The target is the large ribosomal subunit protein uL22 from Candidatus Magasanikbacteria, possibly a single domain of it. The site is a helical surface of mixed polar and nonpolar side chains, and the binder is a nanobody, numbered sequentially along its chain. Every structure and binding outcome here is computed, and none comes from measurement.

Target sequence: MKTAARLKTVRMSVRKVRLVADMVRGMNALEAVTRLQFLRRDAAEPIAKLIQSAVANAEHNHKAEPEKLWISSISADNAGFLKRFRPRAMGRAAEIHKHMAHINLELTDEPKTAKK

Starting nanobody, the first lead: QVQLVESGGGLVQTGGSLRLSCAASGRTSSTNASGWFRQAPGKEREFVSSILVSDGNPFYANSVKGRFTISRDNAKNTVYLQMNSLKAEDTAVYYCAASESIIISPFRAENYEYWGQGTQVTVSS

The predicted pose of the binder on its target:
């Protein structure tokens, strides 16, 4: 069984999301959530909550065993940016871009492929 | 610390409706999931409904799906259970539960840290 989840328009850059996504790719879902709760990274919380929602959906809809689910895929897509203006000298404002990301997640209870 | 107080229980006839409320006080900003469980006399406590705070994703036991609706008012830190088309088998003490932790399975009572005192719902047949 495979299930997918997506979190749209997280207010942080794709780079920040990918750092945390890389840490949990291939990890058991329960282990990932546990580790993310102690990680001091901005992307830890949204990723942990996305995993939580995906596991709950898999258990509810497919009667999957939460303990057997693992992260088969996790990725981040560019979701554009929000324009912000920072005050500057001479009454002017500088335009800054606050980047956003979409987070894609896939969980499965299928056995991991043989390693090595 | 989170403290939970249920209200809205009572006696109602089959086919009737009740709305349960669960007001949370204390450190409510740390709540991650909320749920409703019920226990009939001589039976084990069973899952009724839950809602994840992060995305508002609701879940229902099969026995109540289509009849009950869970919702949350984040501004009031209050969770509601709208119970429609009540049946005699819905008679039970209903308990509100909450968790500060990100829990993997919001259907298991052991995953919730905070519990209310319970409110009696009696459906006369």
């Amino acid at each position: 069984m495979k299930t997918a989840a997506r979190l749209k328009t997280v207010r942080m850059s794709v780079r920040k999301v990918r750092l945390v996504a890389d840490m949990v790719r291939g990890m058991n879902a329960l282990e990932a959530v546990t580790r993310l709760q102690f990680l001091r990274r901005d992307a830890a919380e949204p990723i942990a909550k996305l995993i939580q929602s995906a596991v709950a959906n898999a258990e509810h809809n497919h009667k999957a065993e939460p303990e057997k689910l693992w992260i088969s895929s996790i990725s981040a897509d560019n979701a554009g940016f929000l324009k912000r203006f920072r005050p500057r000298a001479m009454g002017r404002a500088a335009e800054i871009h606050k980047h956003m990301a979409h987070i894609n997640l896939e969980l499965t209870d299928e056995p991991k492929t043989a390693k090595k | 610390q989170v403290q939970l107080v249920e209200s809205g229980g009572g006696l109602v006839q089959t086919g009737g409706s009740l709305r349960l409320s669960c007001a949370a006080s204390g450190r409510t900003s740390s709540t991650n999931a909320s749920g409703w469980f019920r226990q009939a006399p001589g039976k084990e406590r069973e899952f009724v409904s839950s809602i994840l705070v992060s995305d508002g994703n609701p879940f229902y036991a099969n026995s109540v799906k289509g009849r009950f609706t869970i919702s949350r008012d984040n501004a009031k830190n209050t969770v509601y259970l709208q119970m429609n088309s009540l049946k005699a088998e819905d008679t039970a003490v209903y308990y509100c539960a909450a968790s500060e932790s990100i829990i993997i399975s919001p259907f298991r009572a052991e995953n919730y840290e905070y519990w209310g005192q319970g409110t009696q719902v009696t459906v006369s047949s």

The short version for the first trial, Phe59Val with Ile102Val: likely much worse binding. In the lead, CDR2's Phe59 covers target Ala56, Asn57 and His60, while CDR3's Ile102 lies against target Val33, Gln37, Ala48 and Gln52. The variant cannot be placed reliably. Both replacements remove nonpolar bulk, and either could be responsible.

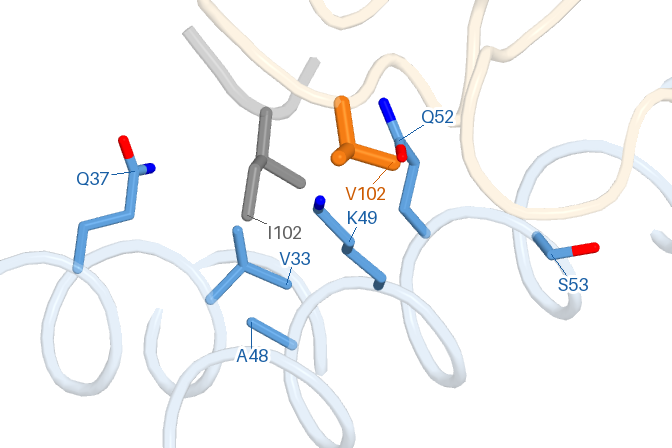
Ile102Val overlaid on the lead's pose near target Val33, Gln37, Ala48 and Gln52, with the old side chain gray, the new one orange and target residues blue. In every panel, a dashed line is a polar contact in that particular model; the discussion ignores those that don't recur across predictions.

For the binder carrying Asn32Pro and Ile103Thr, predicted association is strongly disfavored relative to the current lead. CDR1's Asn32 and the backbone of CDR3's Ile103 both hydrogen-bond to target Gln52, and no dependable complex emerges once they change. Proline lacks asparagine's side-chain amide and constrains the loop, but the two effects cannot be separated here.

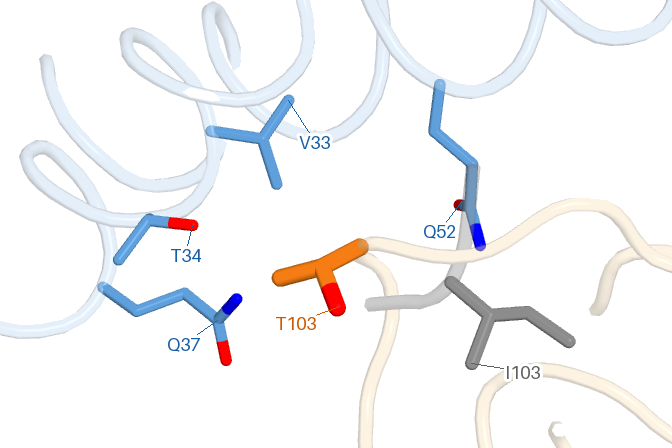
Ile103Thr overlaid on the lead's pose near target Val33, Gln37 and Gln52.

Phe107Asn with Arg108Val, both in CDR3, is predicted to weaken binding sharply. The lead's Phe107 rests on target Ala56, Glu59 and His60, and its Arg108 forms a salt bridge with target Glu67. Giving up both the ring and the charge may be why the variant finds no settled position.

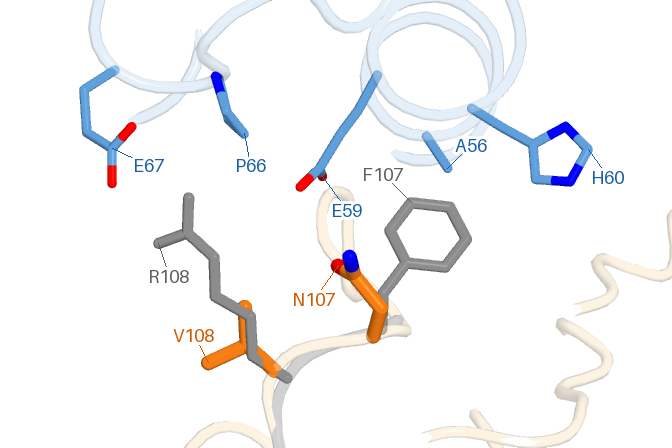
Phe107Asn and Arg108Val overlaid on the lead's pose near target Ala56, Glu59, His60 and Glu67.

The variant combining Ser54Ala, Ile102Leu, Ile104Val and Phe107Met is a stronger predicted binder than the current lead, and takes its place. In CDR2, Ala54 keeps serine's contact with target Lys49. Leu102 holds target Ala48 and Gln52 but leaves Val33 and Gln37, and Met107 holds Glu59 and His60 but leaves Ala56. Val104 still touches target Leu30 and Val55, trades Val33 and Pro66 for Gln52, and gains a backbone-to-backbone hydrogen bond with Ala56. The smaller valine may let CDR3 sit closer, though no replacement can be credited alone.

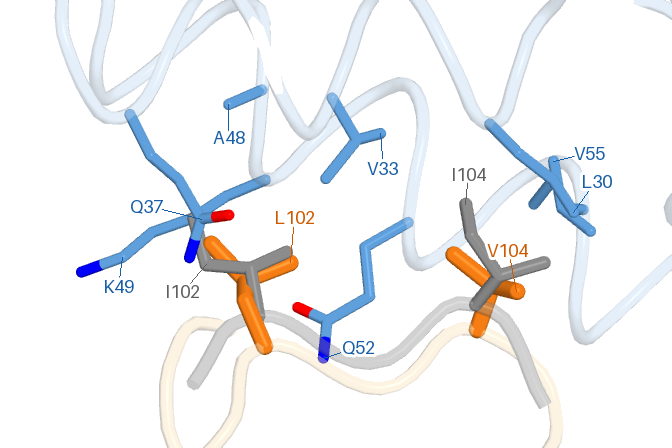
Ile104Val and Ile102Leu among target Leu30, Val33, Ala48, Gln52 and Val55.

After Leu52Thr, Asp55Pro, Leu102Trp and Val104Leu, the binder is expected to show a large loss in affinity, and its placement becomes uncertain. In the lead's CDR2, Leu52 lies against target Gln52 and Ser53, and Asp55 hydrogen-bonds to Ser53. Threonine offers less nonpolar surface, proline cannot make that side-chain bond, and the larger CDR3 residues may crowd the helices.

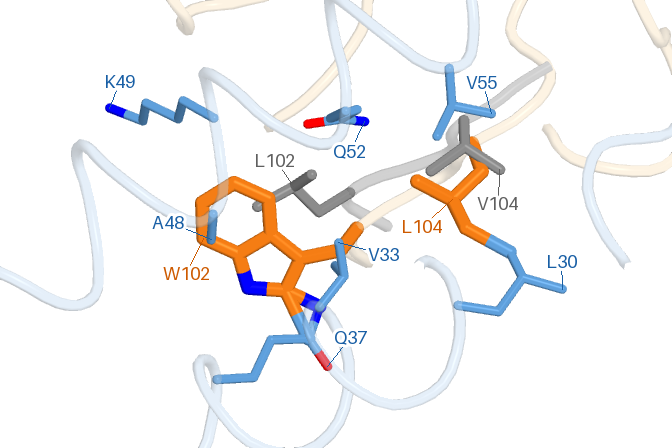
Val104Leu and Leu102Trp near target Leu30, Val33, Gln52 and Val55.

For Glu100Leu, predicted binding is higher, and this variant becomes the current lead. Neither residue at this CDR3 position touches the target consistently, so contacts do not explain the gain. Removing a negative charge or altering the loop's shape might contribute.

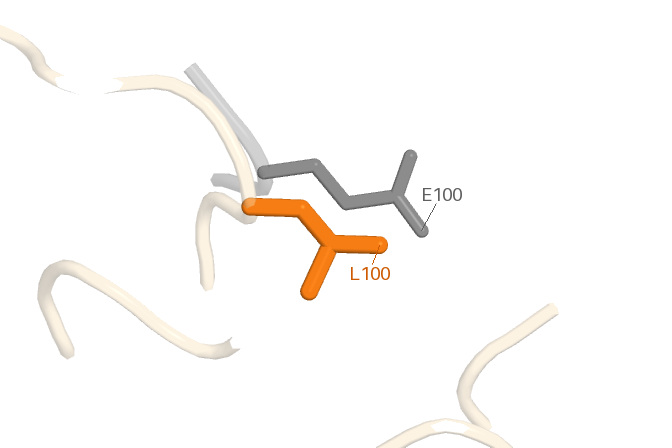
Glu100Leu, with no target residue near enough to draw.

The short version for Leu102Ser with Ile103Phe: likely far worse binding, with no trustworthy pose. Serine cannot supply the nonpolar surface that Leu102 sets against target Ala48 and Gln52. A ring at binder position 103 might also disturb that residue's backbone bond to Gln52.

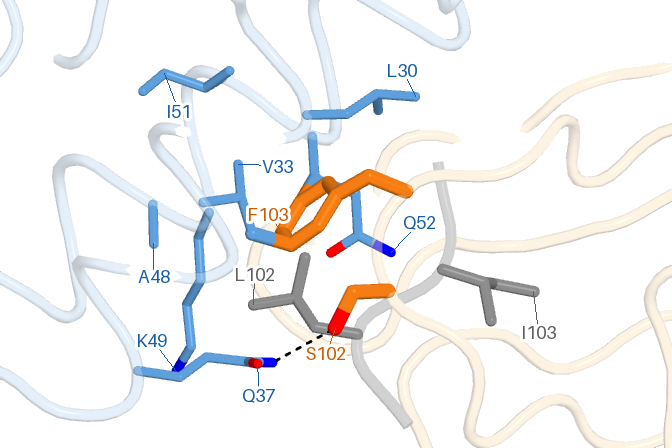
Leu102Ser and Ile103Phe near target Val33, Ala48 and Gln52.

With Phe59Leu, modelled association is heavily disfavored relative to the current lead. This lone replacement leaves the complex unresolved, although leucine is also hydrophobic. Together with the earlier valine variant, it suggests that target Ala56, Asn57 and His60 favor a broad, flat ring.

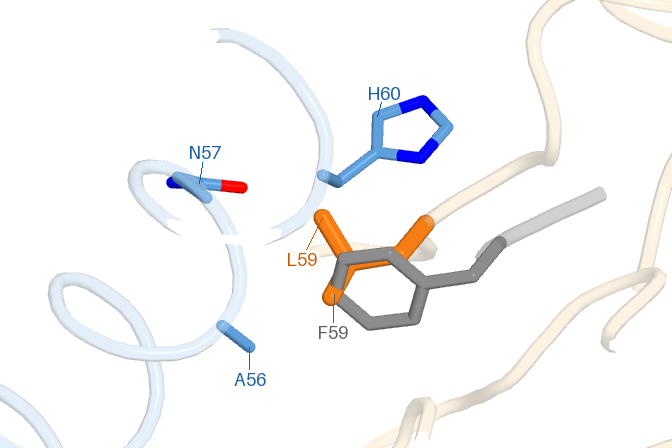
Phe59Leu beside target Ala56, Asn57 and His60.

Asn57Asp in CDR2 is predicted to weaken binding greatly. The binder's Asn57 hydrogen-bonds to the target's Ser53 and Asn57, while the variant has no reliable placement. Aspartate is almost the same shape, but it is charged and its side chain cannot donate a hydrogen bond, which points to a need for the neutral amide.

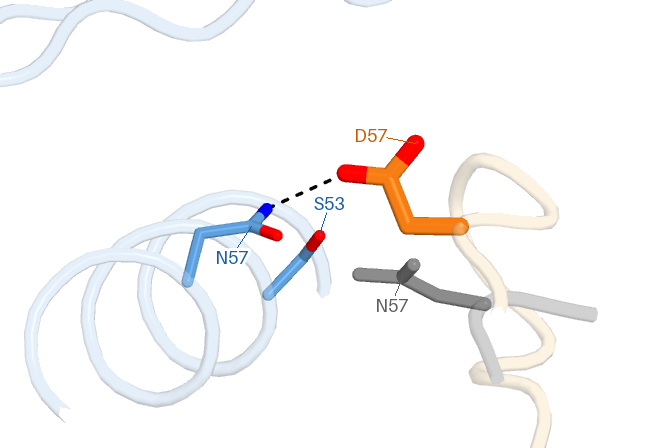
Binder Asn57Asp beside target Ser53 and Asn57.

The Ser105Arg variant is a much weaker predicted binder than the current lead. CDR3's Ser105 hydrogen-bonds to target Glu59. Arginine could in principle pair with that acid, yet no convincing complex forms, perhaps because the space suits only a short side chain.

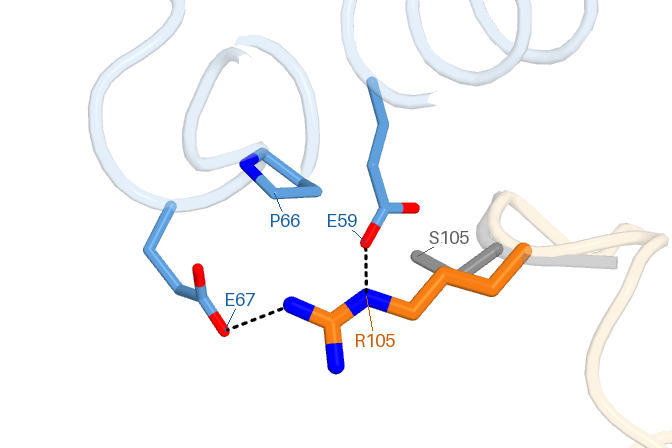
Ser105Arg near target Glu59, Pro66 and Glu67.

After Val104Pro, the binder shows a predicted loss in affinity. Valine touches target Leu30, Gln52 and Val55, whereas proline keeps only Leu30, although binder Leu102 picks up target Lys49. Proline's ring restricts the backbone and probably fits this nonpolar patch less well.

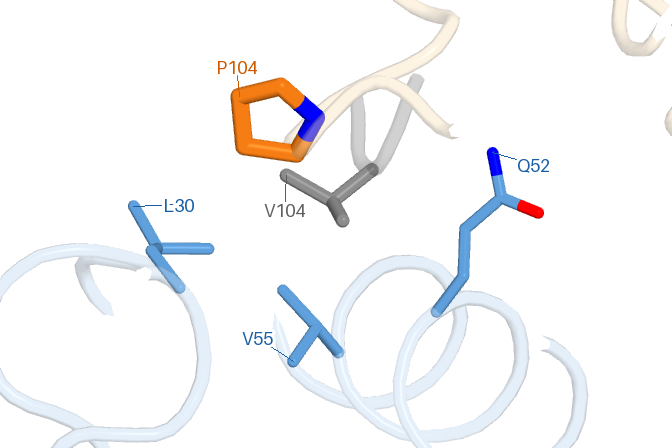
Val104Pro beside target Leu30, Gln52 and Val55.

For Asn32Ala, Asp55Ala, Leu102Val and Val104Ile together, predicted binding is far lower, and the pose is undetermined. The alanines remove side chains that hydrogen-bond to target Gln52 and Ser53 in the starting design, while the other replacements reshape CDR3's nonpolar face. Isoleucine at 104 is compatible with the starting complex, so it seems an unlikely sole cause.

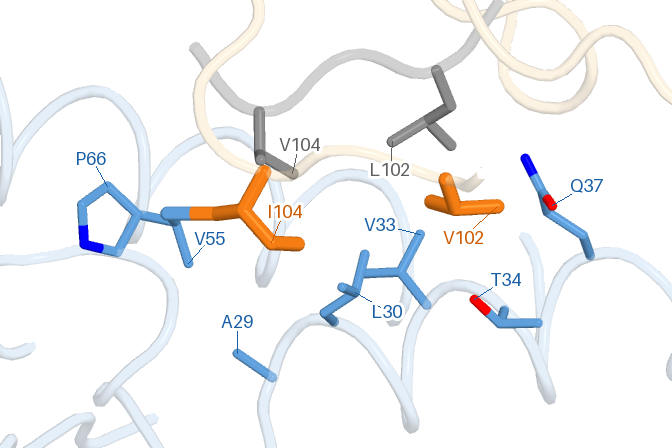
Val104Ile and Leu102Val near target Leu30, Val33, Gln37 and Val55.

The short version for Ile103Thr, now on its own: likely worse binding. The backbone hydrogen bond to target Gln52 survives, so contacts do not account for the decline. Isoleucine's larger, nonpolar side chain may help support the loop.

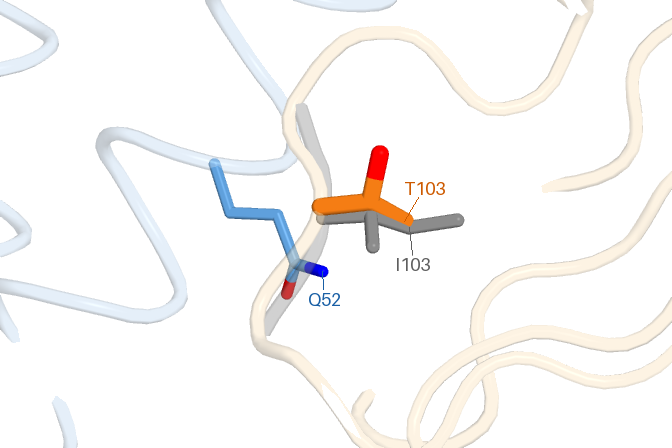
Ile103Thr beside target Gln52.

For the binder carrying Thr31Ile in CDR1 and Ser101Arg in CDR3, predicted association is favored over the current lead, so both are carried forward. Neither position has a lasting target contact before or after, but binder Leu102 gains contact with target Lys49. The benefit may come indirectly through loop positioning, and cannot be assigned to either replacement.

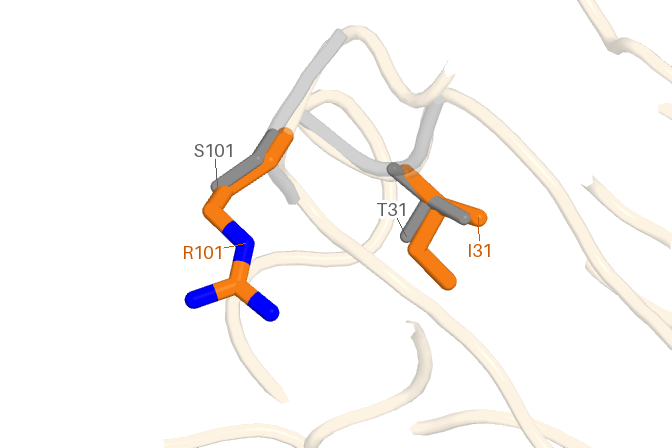
Thr31Ile and Ser101Arg, with no target residue near enough to draw.

Leu102Ile with Met107Phe, restoring the starting residues, is predicted to weaken binding considerably. Ile102 keeps leucine's contacts, by now target Val33, Gln37, Ala48, Lys49 and Gln52, and adds a backbone hydrogen bond to Gln37. Phe107 regains target Ala56, and Arg108 bridges to target Glu67. However, backbone hydrogen bonds disappear between binder Val104 and target Ala56, and between framework Tyr60 and target His60. These may matter more than the added contacts.

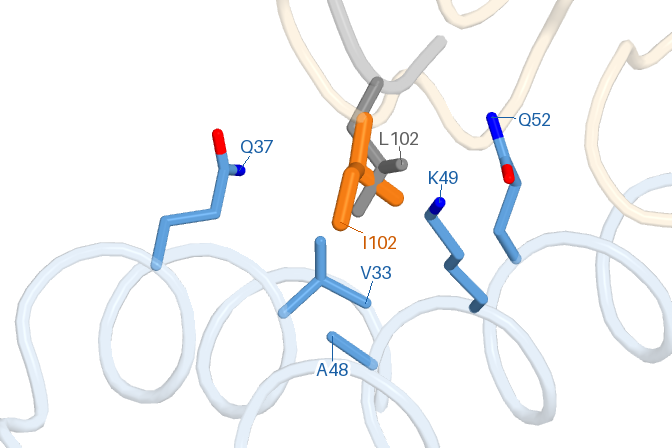
Leu102Ile among target Val33, Gln37, Ala48, Lys49 and Gln52.

The variant with Pro58Thr and Val104Leu is a weaker predicted binder than the current lead. CDR2 position 58 makes no persistent contact with either residue. Leu104 keeps target Leu30, Gln52 and Val55 and reaches Val33, but loses the backbone bond to Ala56. Binder Leu102 also leaves target Lys49, while Arg108 gains the Glu67 salt bridge. Extra bulk may hold CDR3 away from the helix, though losing proline's rigidity could also contribute.

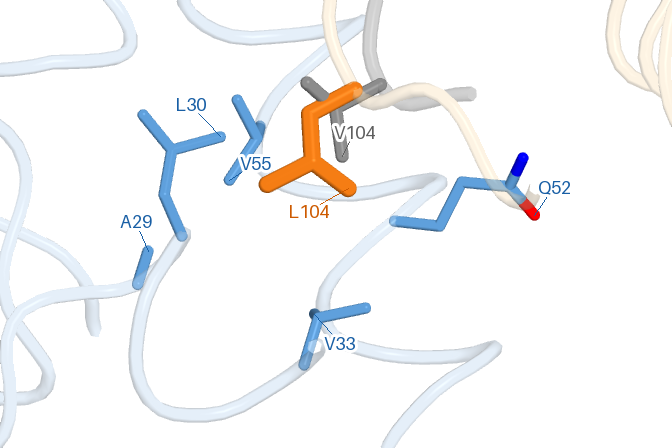
Val104Leu among target Leu30, Val33, Gln52 and Val55.

After Asn57Tyr, the binder is expected to suffer a steep loss in affinity, with no credible pose. The bulky ring probably cannot reproduce asparagine's hydrogen bonds to target Ser53 and Asn57. As with aspartate, the result suggests that this spot needs a compact amide.

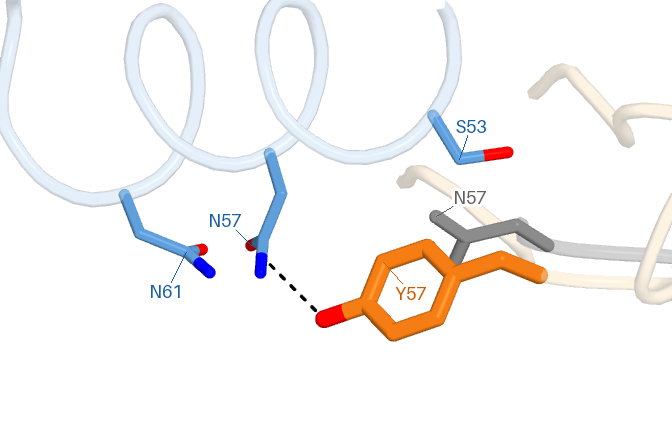
Binder Asn57Tyr near target Ser53, Asn57 and Asn61.

The best design overall carries Thr31Ile, Ser54Ala, Glu100Leu, Ser101Arg, Ile102Leu, Ile104Val and Phe107Met. Its predicted binding is far better than the starting nanobody's, and its interface is modelled with moderate confidence.

Final sequence: QVQLVESGGGLVQTGGSLRLSCAASGRTSSINASGWFRQAPGKEREFVSSILVADGNPFYANSVKGRFTISRDNAKNTVYLQMNSLKAEDTAVYYCAASLRLIVSPMRAENYEYWGQGTQVTVSS

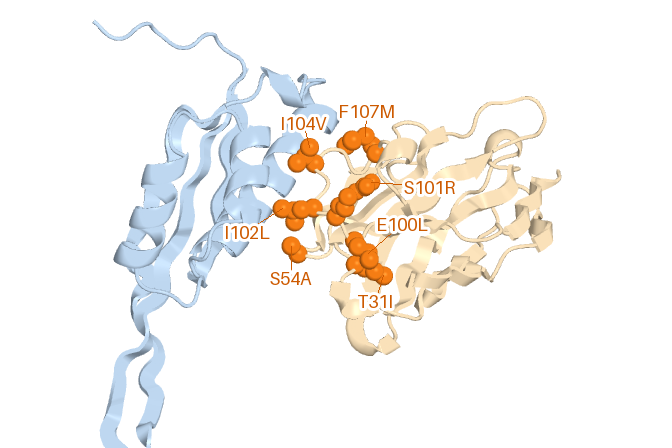
The whole final complex, with the target pale blue, the binder pale orange and side chains that differ from the start shown as orange spheres.

Against this target, the predictions favor precise polar partners and an aromatic ring in CDR2. Single replacements argue for keeping binder Asn57 against target Ser53 and Asn57, and binder Phe59 over target Ala56, Asn57 and His60. Binder Leu52 and Asp55 also meet target Ser53, though they are only changed in combination.

In CDR3, the predictions favor moderately sized nonpolar residues: Leu102 across target Val33, Ala48 and Gln52, Ile103 with its backbone bonded to Gln52, Val104 against Leu30 and Val55, and Met107 beside Glu59 and His60. The evidence for Leu102 and Met107 comes only from grouped replacements. Target Glu59 is served by the binder's small Ser105 and, in the final model, a salt bridge from Arg108. Leucine is preferred to glutamate at binder position 100, even without direct contact.

The predictions disfavor charge or bulk at binder position 57, losing the ring at 59, threonine at 103, proline at 104 and arginine at 105. They also caution against gaining side-chain contacts at the expense of the backbone hydrogen bonds to target Ala56 and His60.